Design review of a minibinder against a DUF5053 domain-containing protein

The site on this bacterial DUF5053 domain-containing protein poses a mixed chemical problem. Its helices expose methionine, leucine and phenylalanine side chains among several arginines and an aspartate, so a binder has to cover a greasy surface while accommodating the charges around it.

Target sequence: MTDELKNKIDEMVRNMHLLRTKEGSEVFDKLFAEARKQATTPEERREAGAYLRQQMKKWRKRPDVDIKKMISEVQDVVSLSYIAQEYFKKDRSWLYQRINGTLVNGKPATFTENELMILADSLKDIGLKISEISKSINQSL

Starting binder sequence: SEEMRATLIAWARLFAAYLVFIPDDEPEDVSEAEREEMVEEAIAYLKEVASDRGEEVPESELREIAEAKVDRALQ

Modelled complex:
């Protein structure tokens, strides 16, 4: 699968929120037609379809995952503002809403699977940084 | 609800695009039997989407949305 076809599929998924309107649906139809035209063999079409399906999975909401419970032991140690800004490029309230399940427009804010992966990576990175600082302090003794 | 319906419409269009990518045939060459299989798969997928959000949607509504988006993708 070419990088150009992959980028077109990524564009389709990025623009799915526009499918709520007629104009957005027309934009999506154009992207889809271009992507299908670029997939020149049945094998490439199957690869493109599998990639699209994987991207759709990443956007799946995961209200079954209780992040508030999981993070409770480290909540006082880790800056949620830092995580929101540095990893999500969002403000603190965005992250707090999803951790706490706060109602946004009458519905509980939830994480997608991709957002949970980002959160997990952020905690891993922060833990590694803390471990490295501990090593540096010991080396200065 | 209107928000759930809008969500289902968006996901159905993406899933229909996925289904049309896979066949070797051009969209106009898809048989009625193949179309019905696509619709049934889309219905099953939309049940997952609704379940993830804690709302049950009548199968007749799921079929209406799925057929519209599968047919749209086959144009």
């Amino acid at each position: 699968m070419t990088d150009e076809l992959k980028n077109k599929i990524d564009e389709m998924v990025r623009n799915m929120h526009l499918l709520r309107t007629k104009e957005g649906s027309e934009v999506f139809d154009k992207l889809f037609a271009e992507a299908r035209k670029q997939a020149t063999t049945p094998e490439e079409r199957r690869e493109a379809g599998a990639y699209l399906r994987q991207q759709m999975k990443k956007w799946r909401k995961r209200p079954d995952v209780d992040i508030k419970k999981m993070i409770s032991e480290v909540q006082d140690v880790v800056s949620l503002s830092y995580i929101a800004q540095e990893y999500f490029k969002k403000d603190r309230s965005w992250l707090y809403q999803r951790i706490n399940g706060t109602l946004v427009n009458g519905k509980p804010a939830t994480f997608t699977e991709n957002e949970l992966m980002i959160l997990a990576d952020s905690l891993k990175d922060i833990g590694l940084k803390i471990s490295e600082i501990s090593k540096s302090i010991n080396q200065s003794l | 609800s209107e928000e759930m319906r809008a969500t289902l419409i968006a996901w159905a269009r993406l899933f229909a695009a996925y289904l049309v990518f896979i066949p070797d045939d051009e969209p106009e060459d898809v048989s009625e039997a193949e179309r019905e299989e696509m619709v049934e798969e889309a219905i099953a997928y939309l049940k997952e989407v609704a379940s993830d959000r804690g709302e049950e949607v009548p199968e007749s509504e799921l079929r209406e949305i799925a057929e519209a988006k599968v047919d749209r993708a086959l144009q």

The binder has 75 residues in three helices, with the first helix lying along the site. All structures and binding outcomes here are computed predictions, not measurements. Each step makes one or more swaps in the best design so far, and they are carried forward only where stated. Swapped residues always belong to the binder, and the partners they contact belong to the target.

Step 1. Glu3→Trp + Trp11→Val + Phe15→Trp changes the first helix. Glu3 forms a salt bridge with target Arg20, Trp11 lies against Met16, Met56 and Trp59, and Phe15 meets Arg53 and Met56. The predicted effect on binding is unfavorable. The variant has no reliable modelled placement, so its contacts are unknown. Losing the large ring at position 11 is one plausible cause.

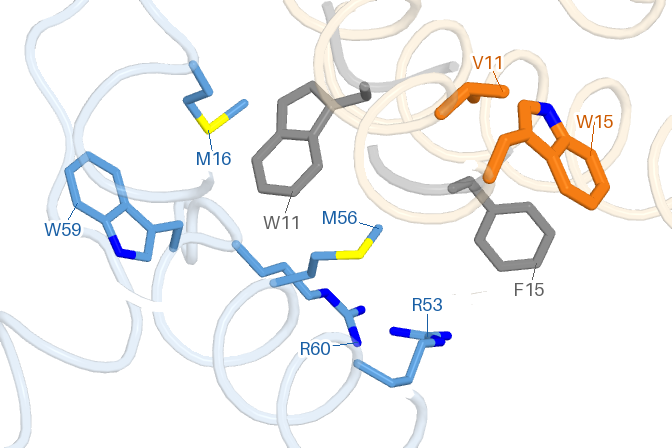
Trp11→Val and Phe15→Trp overlaid on the earlier design's pose, with old side chains gray, new ones orange, and target Met16, Arg53, Met56, Trp59 and Arg60 blue. The close-ups each come from a single predicted structure, whose polar contacts are dashed; the discussion ignores those that don't recur across predictions.

Step 2. Glu26→Pro replaces a residue in the loop after the first helix that pairs with target Arg36 and Arg45. The computed verdict is improved binding, and the swap is kept. Pro26 makes no lasting target contact, and binder Glu3 also loses its salt bridge. The contacts do not explain the gain, though proline may stiffen the loop in a useful shape.

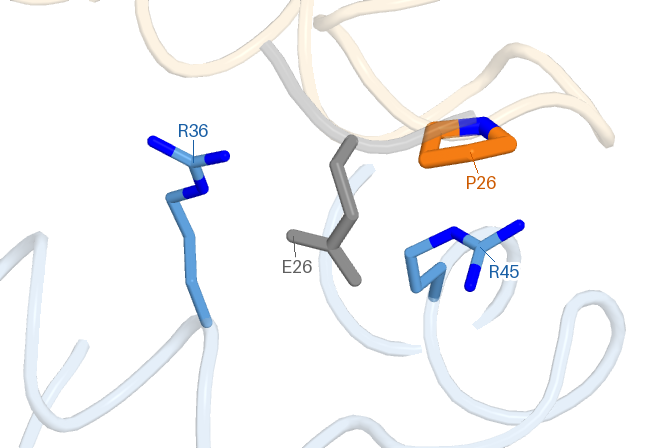
Glu26→Pro beside target Arg36 and Arg45.

Step 3. Ala10→Thr + Phe21→Leu alters two points on the first helix. Ala10 touches target Leu19, while Phe21 spreads across Phe32, Ala35, Arg36, Arg45, Ala48, Gly49 and Leu52. Compared with the best design so far, the pair is predicted to enhance affinity, and both swaps carry forward. Thr10 adds Met16, Leu21 keeps just Phe32, Ala48 and Gly49, and binder Glu3 and Glu48 gain salt bridges to target Arg20 and Arg60, respectively. The helix may seat better, but neither swap can be credited alone.

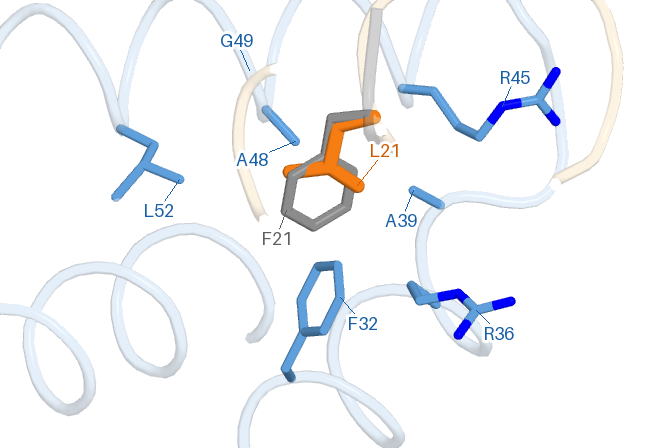
Phe21→Leu among target residues including Phe32, Arg36, Ala48 and Gly49.

Step 4. Tyr18→His changes a first-helix ring that rests on target Gly49, Leu52 and Arg53. Its modelled effect on binding is strongly unfavorable. His18 keeps Leu52 and Arg53 and hydrogen-bonds to the Gly49 backbone. In this version of the binder, the new bond may not repay the cost of burying a smaller, more polar ring.

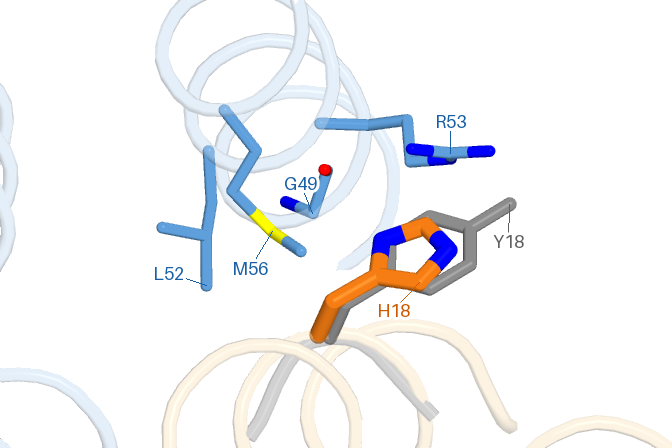
Tyr18→His with target Gly49, Leu52, Arg53 and Met56.

Step 5. Leu21→Val shortens the side chain that meets target Phe32, Ala48 and Gly49. The predicted verdict is greatly reduced binding, and no dependable bound arrangement emerges. Valine branches close to the backbone, reaches less far and suits helices less well than leucine, so it probably fills this spot poorly.

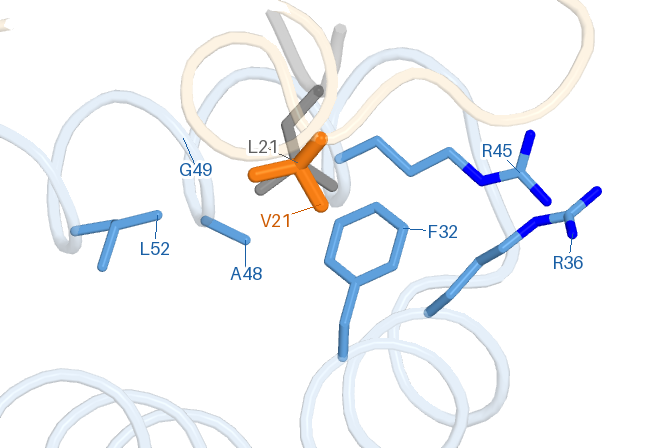
Leu21→Val with target residues including Phe32, Ala48, Gly49 and Leu52.

Step 6. Glu3→Pro + Arg13→Leu + Glu55→Ile removes three charges. Glu3 pairs with target Arg20, and loop residue Glu55 has no regular partner. Arg13, on the first helix, lies along Leu19 and Phe28, hydrogen-bonds to Ser25 and pairs with Asp29. The set is predicted to reduce affinity sharply, and the binder cannot be placed with confidence. Leucine's inability to replace arginine's polar bonds is a likely factor, though proline may also disturb the helix.

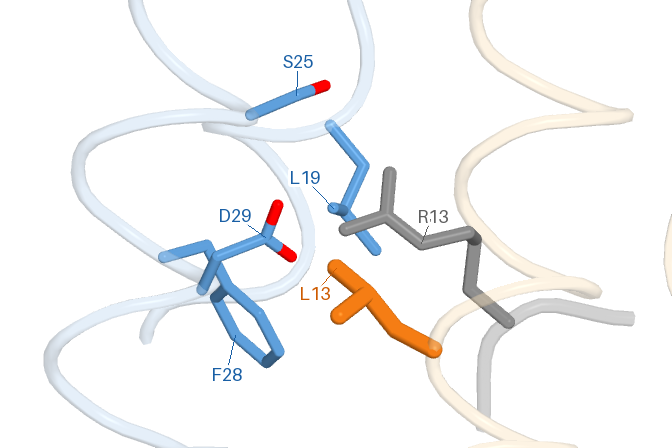
Arg13→Leu with target Leu19, Ser25, Phe28 and Asp29.

Step 7. Tyr18→His + Arg72→His changes the ring over target Gly49, Leu52 and Arg53, along with a third-helix arginine paired with Asp29. The expected effect on binding is strongly unfavorable. His18 touches Leu52 and Arg53 without bonding to Gly49, His72 trades the salt bridge for a hydrogen bond, and binder Asp24 loses its backbone bond to target Arg45. The mostly neutral His72 apparently does not offset the change at position 18.

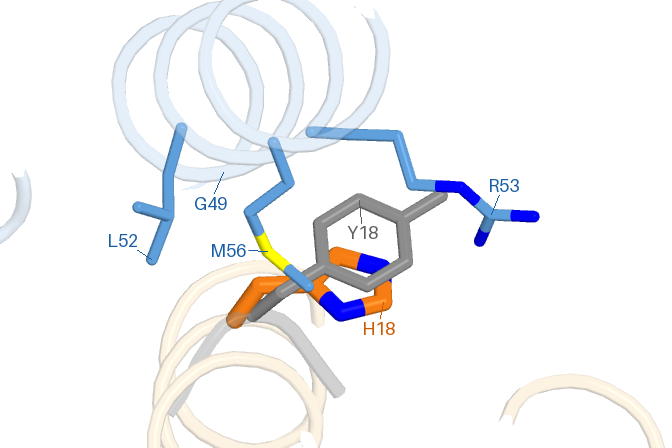
Tyr18→His facing target Gly49, Leu52, Arg53 and Met56.

Step 8. Tyr18→His + Pro23→Asn + Lys47→Arg spans the first helix, the following loop and the second helix. Tyr18 covers target Gly49, Leu52 and Arg53, Pro23 only grazes Arg45, and Lys47 has no steady partner. The computed verdict is improved binding, and all three swaps are kept. His18 hydrogen-bonds to the Gly49 backbone, the Asn23 backbone bonds to Arg45, and Arg47 stays unengaged. Since His18 alone is a setback, one or both companions make the difference. Asn23 is the likelier, perhaps by letting the loop and helix settle together.

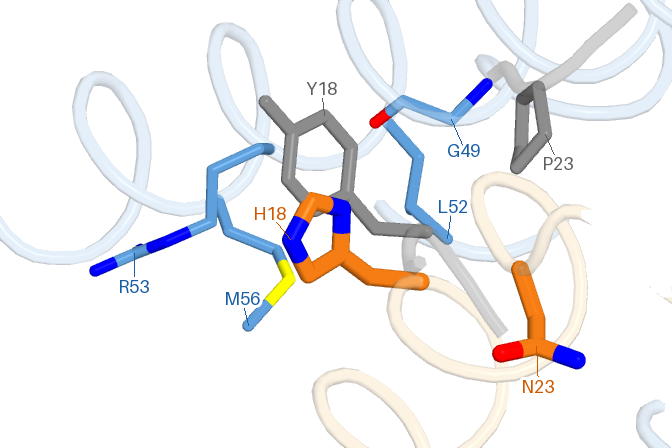
Tyr18→His and Pro23→Asn, shown with target Gly49, Leu52, Arg53 and Met56.

Step 9. Ala17→Lys puts a long, charged chain where a first-helix methyl group touches target Phe32. Against the best design so far, it is predicted to reduce affinity greatly. Lys17 reaches Phe28 and Phe32 and pairs with Asp29, but binder Arg13 loses its hold on target Ser25 and Phe28. The lysine probably crowds that arginine aside while bringing charge against aromatic rings.

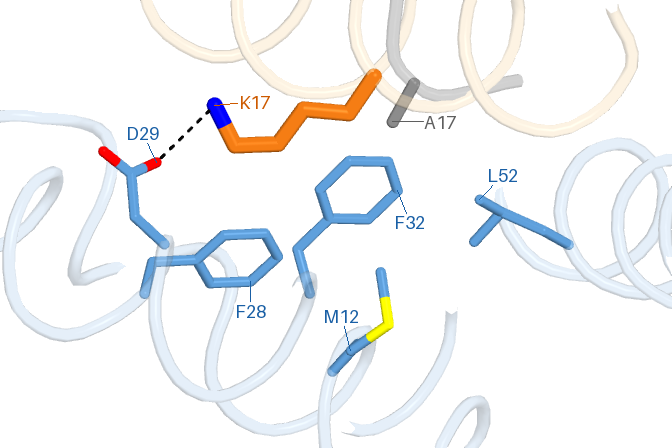
Ala17→Lys with target Met12, Phe28, Asp29, Phe32 and Leu52.

Step 10. Gln75→His changes the binder's last residue, which brushes target Arg36. The predicted effect on binding is unfavorable. His75 has no persistent contact, while binder Ala6 gains one with target Arg20 and binder Glu48 pairs with target Arg60. These changes do not account for the decline.

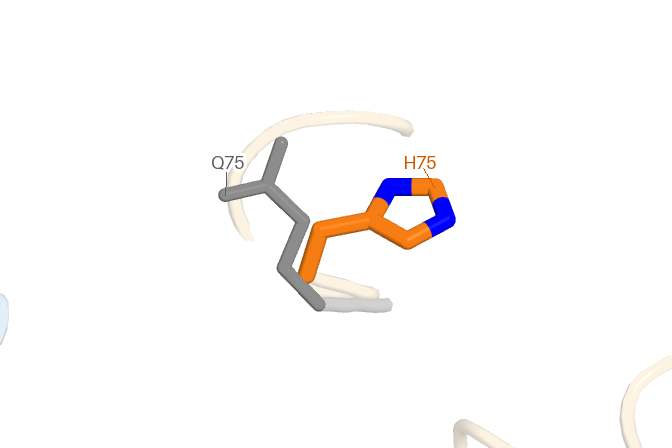
Gln75→His, with no target residue near enough to be drawn.

Step 11. Ser1→Tyr + Val49→Asp changes the unengaged first residue and a second-helix valine that just reaches target Arg60. The modelled verdict is much weaker binding. Neither new residue holds a target contact, and binder Arg13, Leu14 and Asp24 each lose one. The cause may be indirect, with aspartate unsettling the helix packing behind the interface.

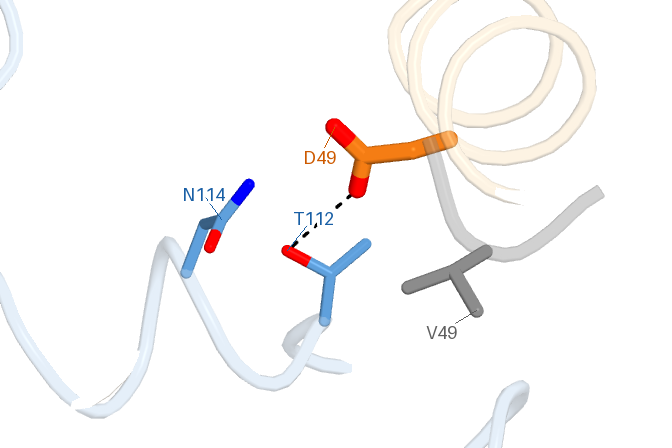
Val49→Asp with target Thr112 and Asn114, the old binder overlaid on the new pose.

Step 12. Thr10→Met + Leu21→Phe + Arg53→Tyr alters the first two helices. Thr10 touches target Met16 and Leu19, Leu21 meets Phe32, Ala48 and Gly49, and the binder's own Arg53 skims Thr112. The combination is predicted to lower affinity. Met10 keeps only Met16, Phe21 adds Ala35, Arg36 and Leu52, and Tyr53 meets Pro63. Binder Leu14 and Pro27 lose target Val13 and Arg36, respectively, suggesting that the added bulk shifts the fit.

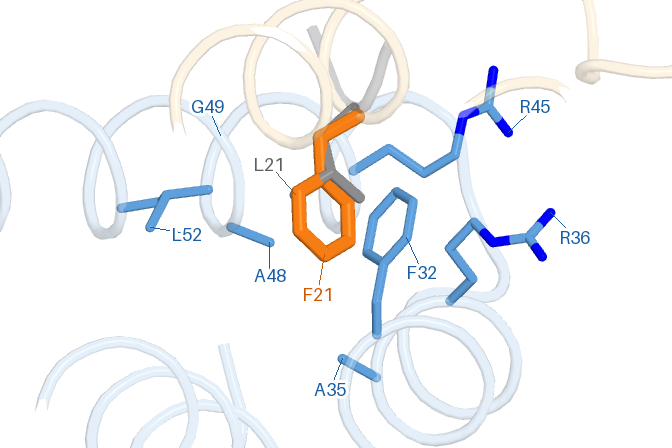
Leu21→Phe among target residues including Phe32, Ala35, Arg36 and Leu52.

Step 13. His18→Gln + Asn23→His + Arg72→His changes three polar contacts: His18 bonds to target Gly49, Asn23 to Arg45, and Arg72 to Ser25 and Asp29. The computed effect on binding is strongly unfavorable. His23 retains the backbone bond, but Gln18 packs without its hydrogen bond, and His72 bonds to Asp29 without a salt bridge. Binder Arg13 and Leu21 also lose their contacts with target phenylalanines, so several losses probably add up.

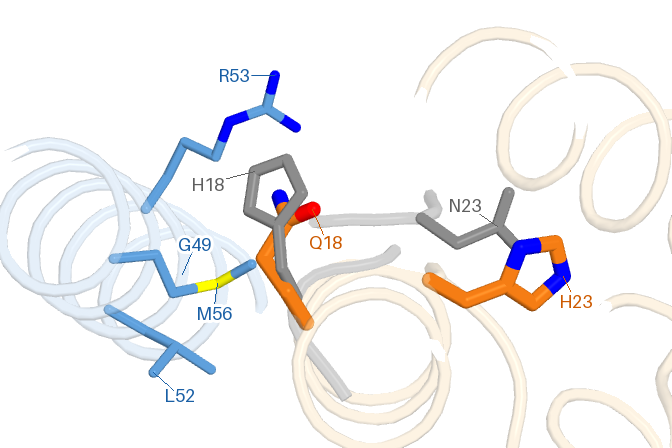
His18→Gln and Asn23→His, shown with target Gly49, Leu52, Arg53 and Met56.

Step 14. Glu48→Phe + Arg72→Ile makes two charged positions hydrophobic. Glu48, on the second helix, lightly touches target Arg60, and Arg72 engages Ser25 and Asp29. The predicted verdict is reduced binding. Phe48 finds no stable partner, and Ile72 hardly reaches Asp29. Losing the arginine's polar bonds is the likeliest reason, although that swap is not isolated.

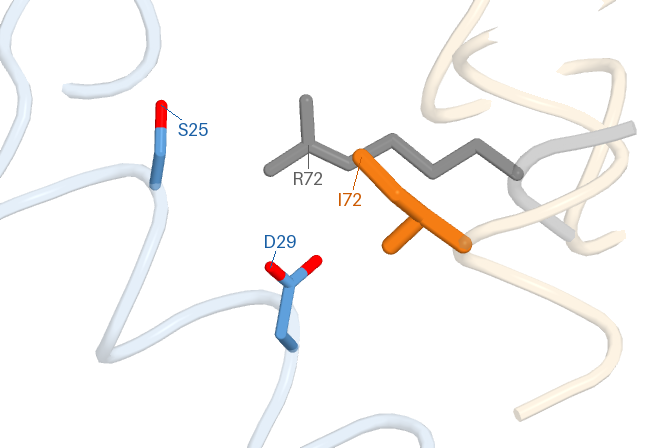
Arg72→Ile beside target Ser25 and Asp29.

Step 15. Trp11→Phe + His18→Tyr + Asp52→Glu changes two rings and a second-helix acid. Trp11 covers target Met16, Met56, Trp59 and Arg60, His18 bonds to Gly49, and Asp52 pairs with Arg60. Affinity is predicted to fall far below that of the best design so far. Phe11 loses Met56 and Trp59, Tyr18 packs without the hydrogen bond, and Glu52 keeps the salt bridge. Because earlier designs accommodate Tyr18, the smaller ring at position 11 is the main suspect.

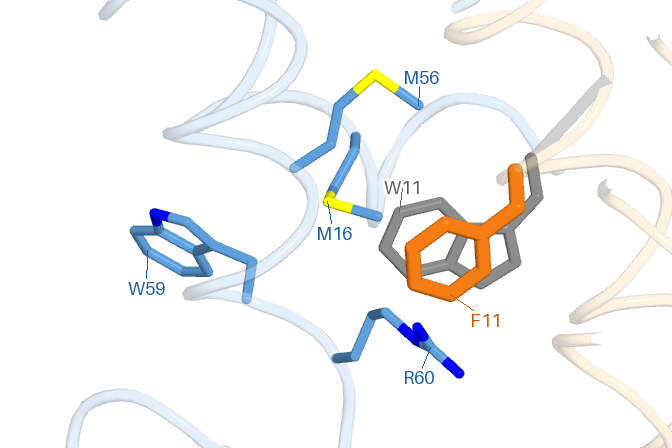
Trp11→Phe with target Met16, Met56, Trp59 and Arg60.

Step 16. Leu21→Phe + Asp24→Ala changes the leucine on target Phe32, Ala48 and Gly49, and a loop residue whose backbone bonds to Arg45. The expected effect on binding is strongly unfavorable. Ala24 keeps that bond and Phe21 again touches more of the target, while binder Leu14 loses target Val13. The ring may shift the helix, or removing an acid near target arginines may weaken their attraction.

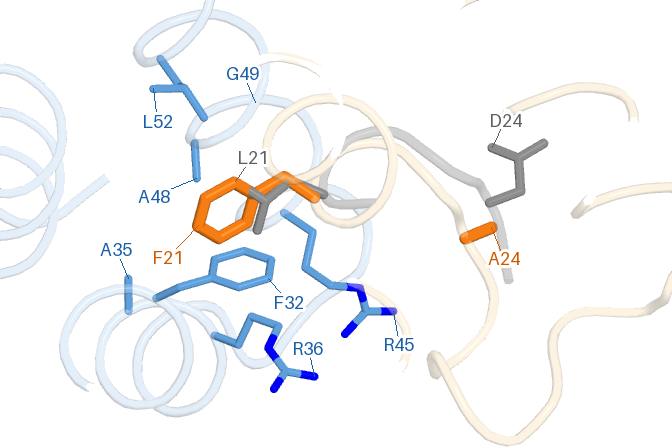
Leu21→Phe and Asp24→Ala with target residues including Phe32, Arg36, Arg45 and Ala48.

Step 17. Leu14→Tyr + Asn23→Met replaces a first-helix leucine set against target Val13, Met16, Phe28 and Met56, and a loop residue bonded to Arg45. The computed verdict is greatly reduced binding. Tyr14 adds Met12 and Leu19 and hydrogen-bonds to the Met12 backbone, but binder positions 23 and 24 both lose their bonds to Arg45. Tyrosine may be too bulky here, or methionine may reshape the loop.

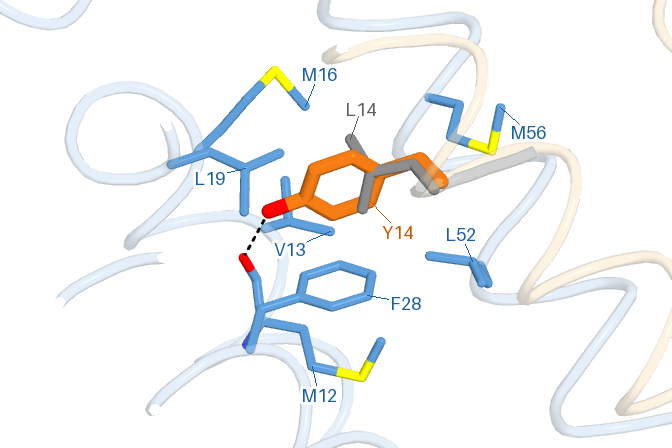
Leu14→Tyr among target residues including Met12, Val13, Met16, Phe28 and Met56.

Step 18. Tyr45→Phe + Arg53→Ile + Ala73→Gln alters the second and third helices. Tyr45 rests on target Arg53 and Met56, binder Arg53 skims Thr112, and Ala73 grazes Phe32 and Arg36. The set is predicted to reduce affinity. Phe45 keeps both partners, Ile53 brushes Pro63, and Gln73 lies against Phe32. Binder Leu21 loses target Gly49 and binder Asn23 loses its bond to Arg45, which may outweigh packing gained elsewhere.

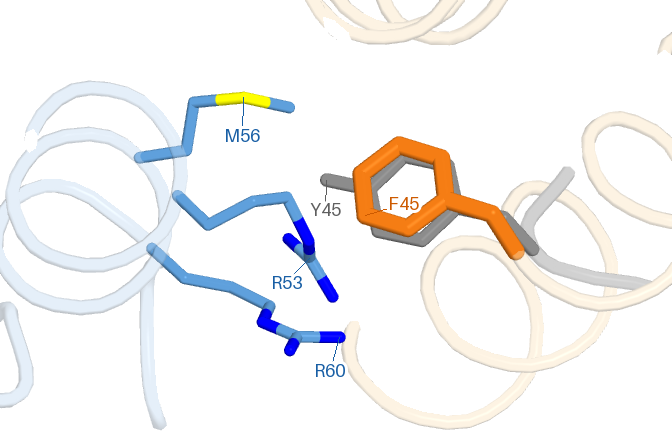
Tyr45→Phe with target Arg53, Met56 and Arg60.

The best design overall comes from step 8 and carries Ala10→Thr + Tyr18→His + Phe21→Leu + Pro23→Asn + Glu26→Pro + Lys47→Arg. Its interface is confidently modelled, and it is predicted to bind far better than the starting design.

Final binder sequence: SEEMRATLITWARLFAAHLVLINDDPPEDVSEAEREEMVEEAIAYLREVASDRGEEVPESELREIAEAKVDRALQ

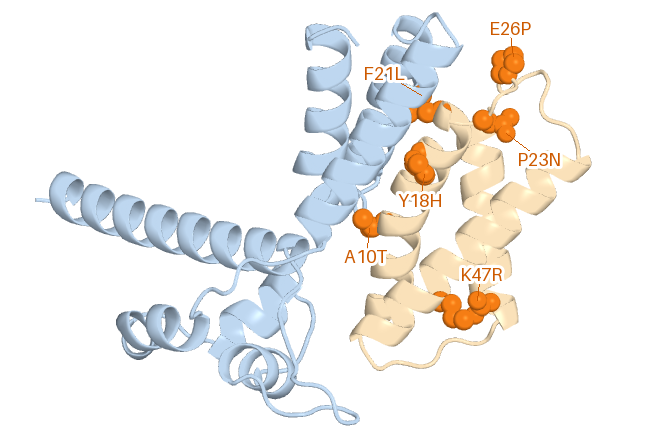
The whole final complex, with the target pale blue, the binder pale orange and side chains that differ from the start as orange spheres.

The predictions favor a binder whose first helix covers the target's hydrophobic surface with closely sized side chains. They point to a broad tryptophan at position 11 over target Met16, Met56 and Trp59, leucine at 14 against Val13 and Phe28, and a small alanine at 17 against Phe32. At 21 they favor leucine: valine alone is a large setback, and phenylalanine fares worse in each comparison, though always alongside other swaps. Binder Thr10, Phe15, Val20 and Tyr45 extend this packing.

Around the edge, the predictions favor binder arginines at 13 and 72 facing target Ser25 and Asp29, an acid at 52 facing Arg60, and a loop with proline at 26 and backbone bonds from 23 and 24 to target Arg45. Binder His18, bonded to target Gly49, is favored only in the company of Asn23 and Arg47.

The single swaps argue against lysine at 17, valine at 21 and histidine at 75. Less directly, the combined swaps argue against shrinking position 11, enlarging 14, putting charge at 49 or replacing the arginines at 13 and 72. Added contacts often accompany weaker predicted binding on this target, so the favored changes are those that leave the helix and its polar anchors seated together.